The binder covers a mostly helical surface of a Holliday junction resolvase from Gammaproteobacteria, where hydrophobic side chains lie among acidic and basic ones.

Target sequence: MGAKSRRKGAGAEREFAAVLFDWLGVRLTRNLAQSRAGGHDLVVDDEGPAAEALGRFAIEVKRHARVTHANLKDWWRQAGEQARRCGKVPALAYRADRQPWQVLIPLAEIHSHLPAGDSLDYCAVLSVEGFAAVIREIHIN

Starting binder: MKREPFVARSERELLRAIDRFLSEHAKAMEPKDRRKVVQAYNKIAEASRRGRLPEPVVVKIRVGGEEQVLRFEVRR

The two are predicted to dock like this:
Amino acid sequence: MGAKSRRKGAGAEREFAAVLFDWLGVRLTRNLAQSRAGGHDLVVDDEGPAAEALGRFAIEVKRHARVTHANLKDWWRQAGEQARRCGKVPALAYRADRQPWQVLIPLAEIHSHLPAGDSLDYCAVLSVEGFAAVIREIHIN
Amino acid sequence: MKREPFVARSERELLRAIDRFLSEHAKAMEPKDRRKVVQAYNKIAEASRRGRLPEPVVVKIRVGGEEQVLRFEVRR
């Protein structure tokens, strides 16, 4: 892969942030910190109950021409590790060409008594609309 | 035709009613109209966070090609 020209994560992050804004009304912007250590995180740039709920998540964004099960396993493991390092809940937003965005979150975020395993077996797969609905329900409770 | 007001007894009930409206009608709305409903939701949620009874929120949107005026209100 052309690593230098493949640093287009900014475009994918902006695209996802725009779609989520349509459904949640909370602004996400790219972390402006140096990317030397991989600081390409989305940051909540807004206020209010929904923004606070969204801020509990560390969001990883992946956009590829195709998305395989093996890709999802690797990306979910990475998202979990990164979220743990910053004390947040992992969320993996991903999109294949000609497909809508999807978001993985732990099942425990749907209902707190559900298992909080690190594998794909204990994830919920949501549309961006569904993810926004989960975020809204979090702050109501 | 205009819709009846969305009236709930609590902010929690109203917020869930707005969520239900979104889930039922999102496919029939353009993004700009969905954003209006989402903004109304966020305004009510902010008022609830502050412990204030929100003023009724009125939005004018198009659903399925039909223009509607929605009024979200907490009463009692």

Two helices of this 76-residue minibinder meet the target around F21–L24, P49–E52 and E129–N141. All structures and binding outcomes here are computational estimates, and none has been measured. Each mutant is compared with the parent sequence, the best design so far.

## Positions 41 and 45

Swapping Y to G at position 41 and A to L at position 45 is predicted to reduce affinity. In the binder's second helix, Y41 lies against target R136 and H139 and hydrogen-bonds to the R136 backbone. Glycine loses all this and tends to destabilize helices, which may outweigh the packing L45 gains on H139.

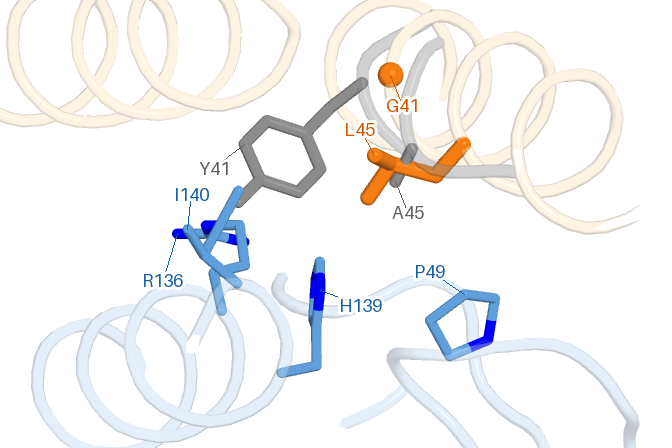
Y to G at position 41 and A to L at position 45, with old side chains gray, new ones orange, and target P49, R136, H139 and I140 blue. The close-ups each come from a single predicted structure, whose polar contacts are dashed; only those that persist from model to model count as bonds in the text.

## Positions 38 and 49

V to W at position 38, with R to L at position 49, greatly weakens predicted affinity, leaving no reliable bound model. In the parent's second helix, V38 sits against target W23 and L24, while R49 touches P49 and forms a salt bridge with E52. Crowding by tryptophan or the lost charge could be responsible.

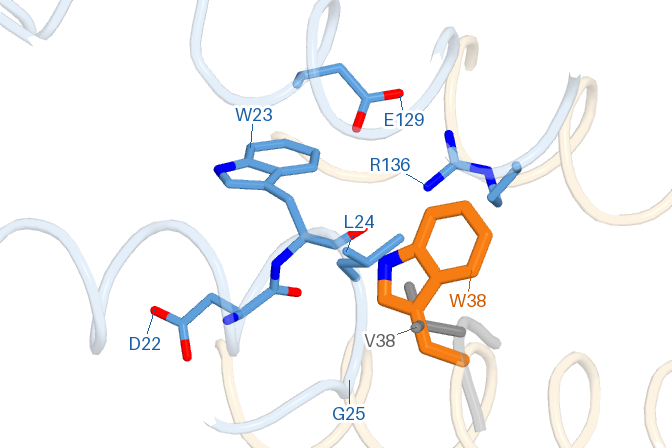
V to W at position 38, near target W23 and L24.

## Positions 22 and 35

The mutant with L to E at position 22 and R to K at position 35 has far inferior predicted binding and cannot be placed confidently. Binder L22 only grazes target E129 and R136, whereas R35 contacts F21 and pairs with D22. Lysine keeps the charge but lacks arginine's flat, multiply bonding tip. Glutamate might separately disturb the first helix's packing.

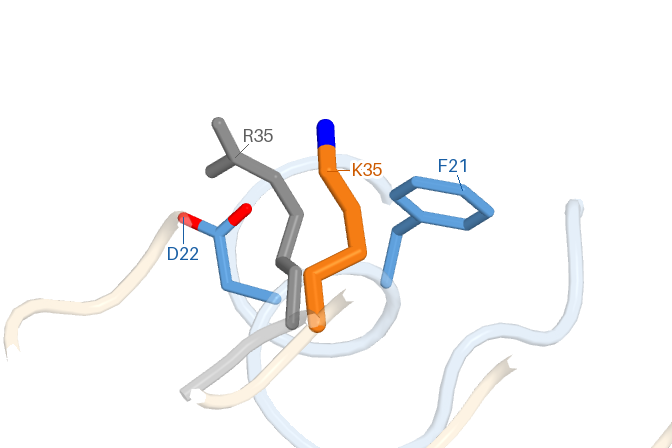
R to K at position 35, beside target F21 and D22.

## Position 23

S to A at position 23 has no expected effect on affinity. Either small side chain on the first helix just brushes target E129, so the hydroxyl seems dispensable.

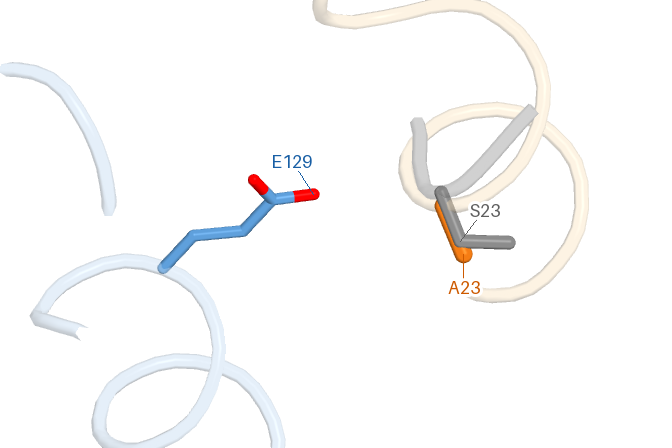
S to A at position 23, beside target E129.

## Positions 22 and 49

L to E at position 22, with R to Y at position 49, is a probable severe impairment. No dependable complex emerges. Tyrosine cannot replace the salt bridge to target E52, but both swaps alter positions already changed in poor mutants, so the cause stays ambiguous.

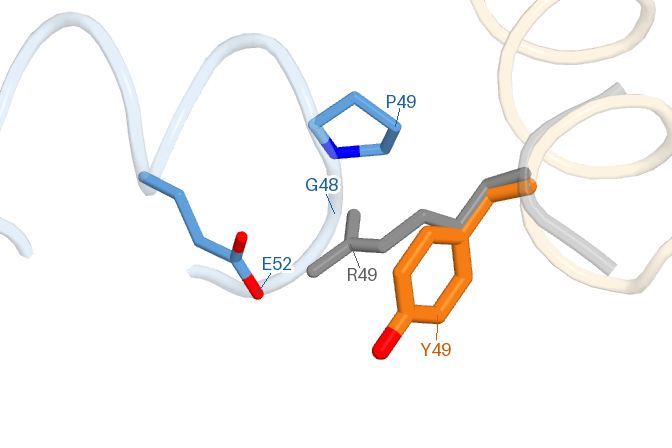
R to Y at position 49, overlaid on the parent's pose near target G48, P49 and E52.

## Positions 16 and 34

R to Y at position 16 and R to F at position 34 are together predicted to reduce affinity sharply, with no trustworthy pose. Binder R16 normally pairs with target E137, lies on I140 and hydrogen-bonds to N141, while R34 rests on W23. Aromatic rings may be poor substitutes for these flexible, charged side chains.

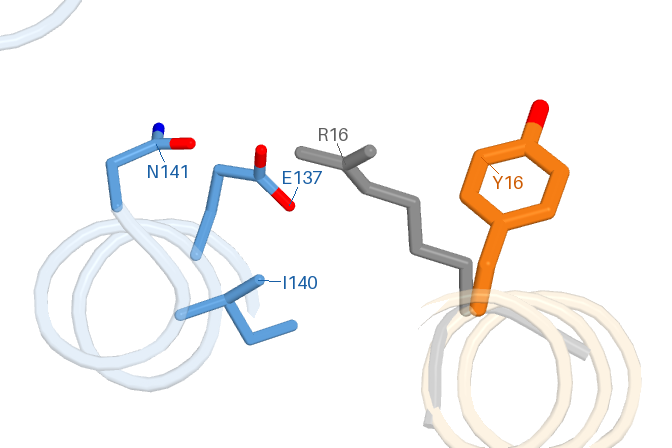
R to Y at position 16, overlaid on the parent's pose near target E137, I140 and N141.

## Position 19

D to T at position 19 improves predicted affinity, and this mutant becomes the parent sequence. The first helix gives up a salt bridge to target R136 for light contact with A133 and R136. Those contacts alone do not explain the gain, though removing a negative charge from a partly acidic surface may help.

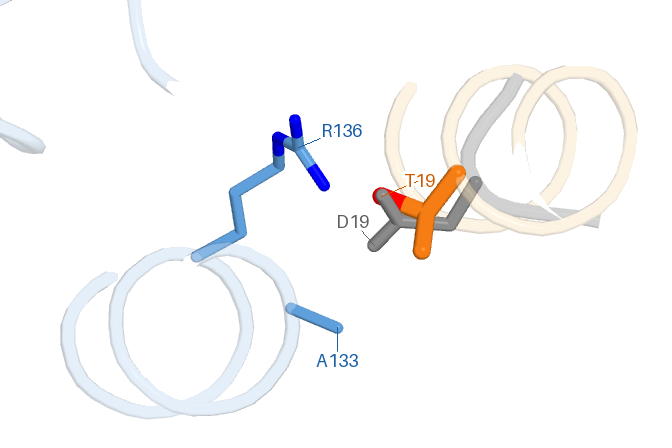
D to T at position 19, beside target A133 and R136.

## Positions 26 and 27

With A to G at position 26 and K to R at position 27, modelled binding is superior to the parent's, and both swaps carry forward. G26 has less contact with target W23 than alanine does. However, where K27 has no stable partner, R27 lies against W23 and forms a salt bridge with E129. Arginine suits such an aromatic and acidic pair, although neither swap is tested alone.

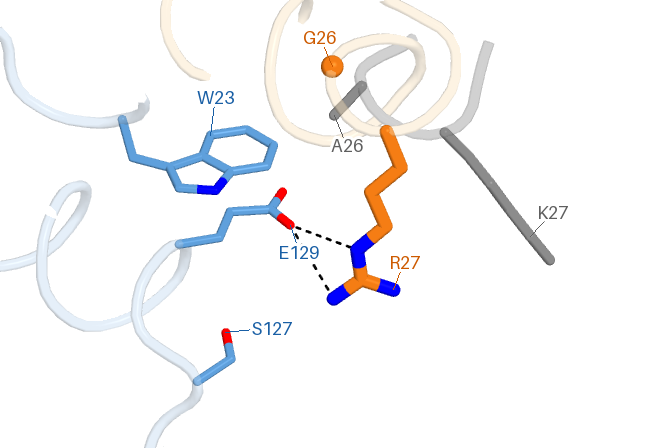
A to G at position 26 and K to R at position 27, near target W23, S127 and E129.

## Positions 23 and 68

No effect on affinity is expected from S to A at position 23 with Q to V at position 68. Alanine again only skims target E129, and position 68, on a binder strand, makes no lasting target contact either way.

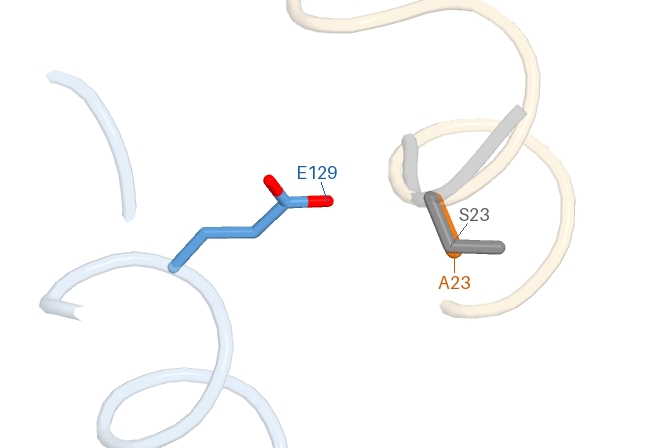
S to A at position 23, with target E129.

## Positions 19 and 68

T to A at position 19, with Q to V at position 68, is probably a wash for binding. In the current parent, T19 touches target A133 and hydrogen-bonds to R136. Alanine keeps only a faint R136 contact, and V68 makes none. This suggests that threonine's earlier advantage comes mainly from removing aspartate.

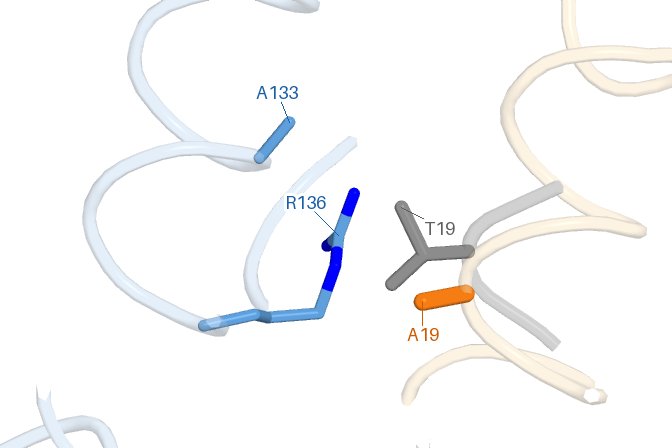
T to A at position 19, near target A133 and R136.

## Position 12

R to E at position 12 is predicted to be affinity-neutral. This first-helix residue loses a hydrogen bond to the backbone of target I140 but still leans on that residue, so its charge appears unimportant.

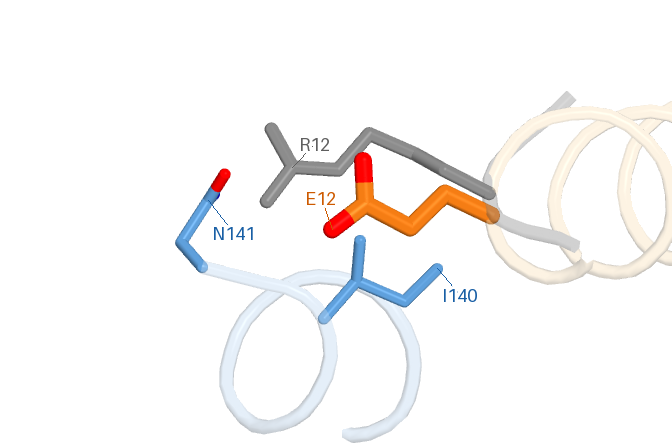
R to E at position 12, beside target I140 and N141.

## Positions 23 and 31

S to T at position 23, with P to Y at position 31, leaves predicted affinity about as it is. T23 loses the marginal touch on target E129. Early in the second helix, Y31 meets target D22 more fully than proline does, without evident net benefit.

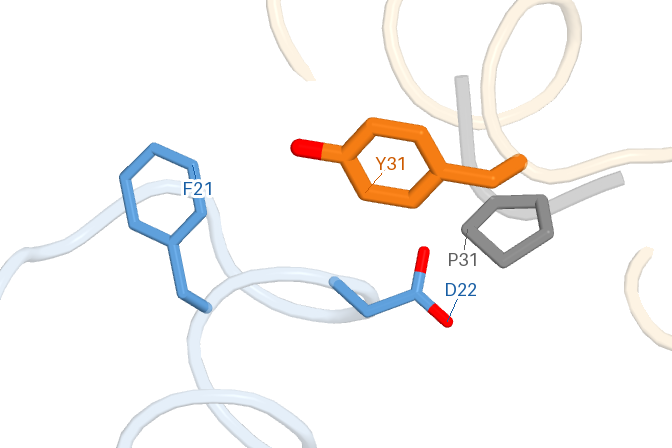
P to Y at position 31, near target F21 and D22.

## Positions 34 and 49

Against the parent, R to F at position 34 with R to I at position 49 gives far inferior predicted binding and no convincing pose. The swaps remove the arginine on target W23 and the one that contacts G48 and P49 and pairs with E52. Hydrophobic replacements may suit neither site, but their effects cannot be separated.

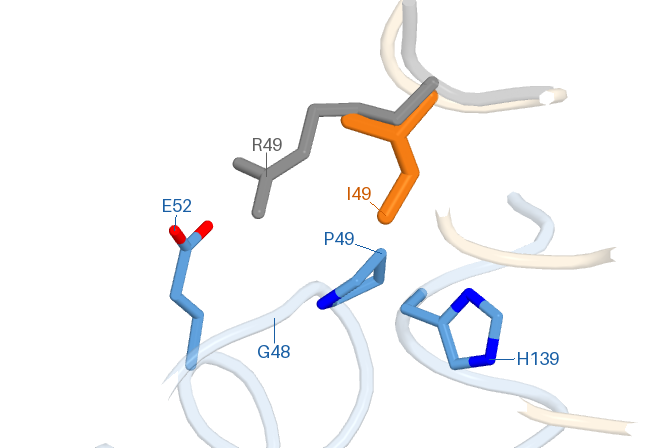
R to I at position 49, overlaid on the parent's pose near target G48, P49, E52 and H139.

## Positions 19 and 35

The expected effect of T to D at position 19 with R to A at position 35 is strongly detrimental. Binder D19 regains its salt bridge to target R136 but sits near the like-charged E137, a possible reason neutral residues fare better here. A35 loses both the F21 contact and the D22 salt bridge, which plausibly adds to the damage.

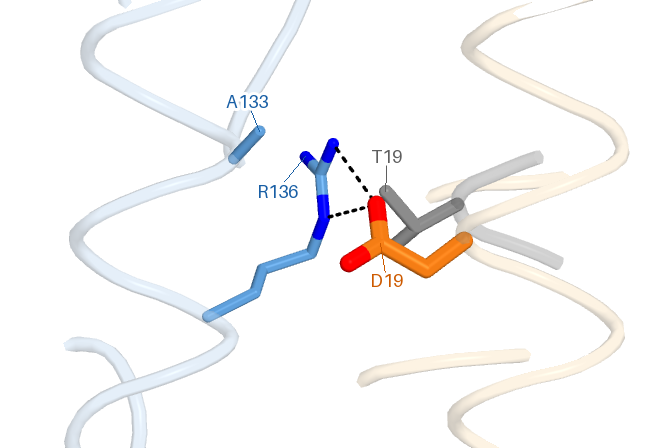
T to D at position 19, beside target A133 and R136.

## Positions 31 and 61

P to V at position 31, with I to V at position 61, is a probable improvement in binding, and both swaps enter the parent sequence. V31 rests against target D22, which proline scarcely reaches, while strand position 61 stays out of contact. Tyrosine also reaches D22 without a gain, so that contact is an incomplete explanation. Valine's compact shape or a change within the binder may contribute.

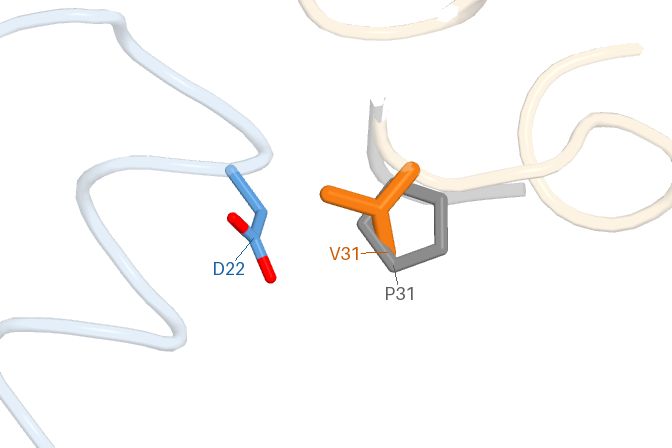
P to V at position 31, beside target D22.

## Positions 16 and 27

R to S at position 16 with R to W at position 27 is predicted to reduce affinity greatly. S16 retains only slight contact with target E137 and I140, and W27 hardly meets W23. The salt bridges to E137 and E129 both vanish, and new hydrogen bonds from binder T19 and Y41 to R136 apparently cannot compensate.

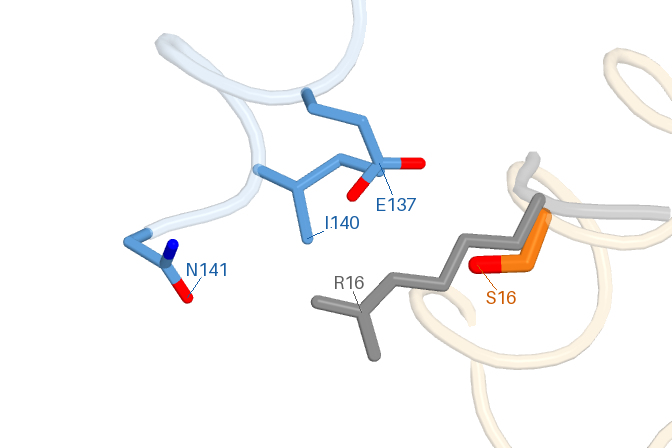
R to S at position 16, near target E137, I140 and N141.

## What the predictions favor

The best design carries T19, G26, R27, V31 and V61. It has a confidently modelled interface and far better predicted binding than the start.

Final binder: MKREPFVARSERELLRAITRFLSEHGRAMEVKDRRKVVQAYNKIAEASRRGRLPEPVVVKVRVGGEEQVLRFEVRR

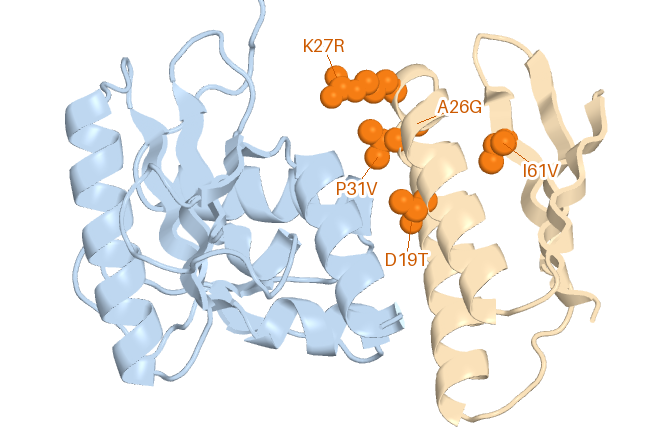
The final complex, with the target pale blue, the binder pale orange, and side chains that differ from the start as orange spheres.

The predictions favor arginines that both pack and pair with acids: binder R16 with target I140 and E137, R27 with W23 and E129, R35 with F21 and D22, and R49 with P49 and E52. Binder R34 adds contact with W23. Every mutant replacing one of these fares much worse, though always with a second swap, so their individual importance is inferred.

Around them, the models favor a compact hydrophobic V38 against target W23 and L24, tyrosine at 41 against R136 and H139, valine at 31 beside D22, and a small neutral residue at 19. Binder L15 on I140 and N42 bonded to the L24 backbone persist untested, while positions 12, 23 and 68 tolerate the swaps tried. The predictions argue against aspartate at 19 and, less cleanly, against glutamate at 22, tryptophan at 38, glycine at 41, and trading the paired arginines for uncharged side chains.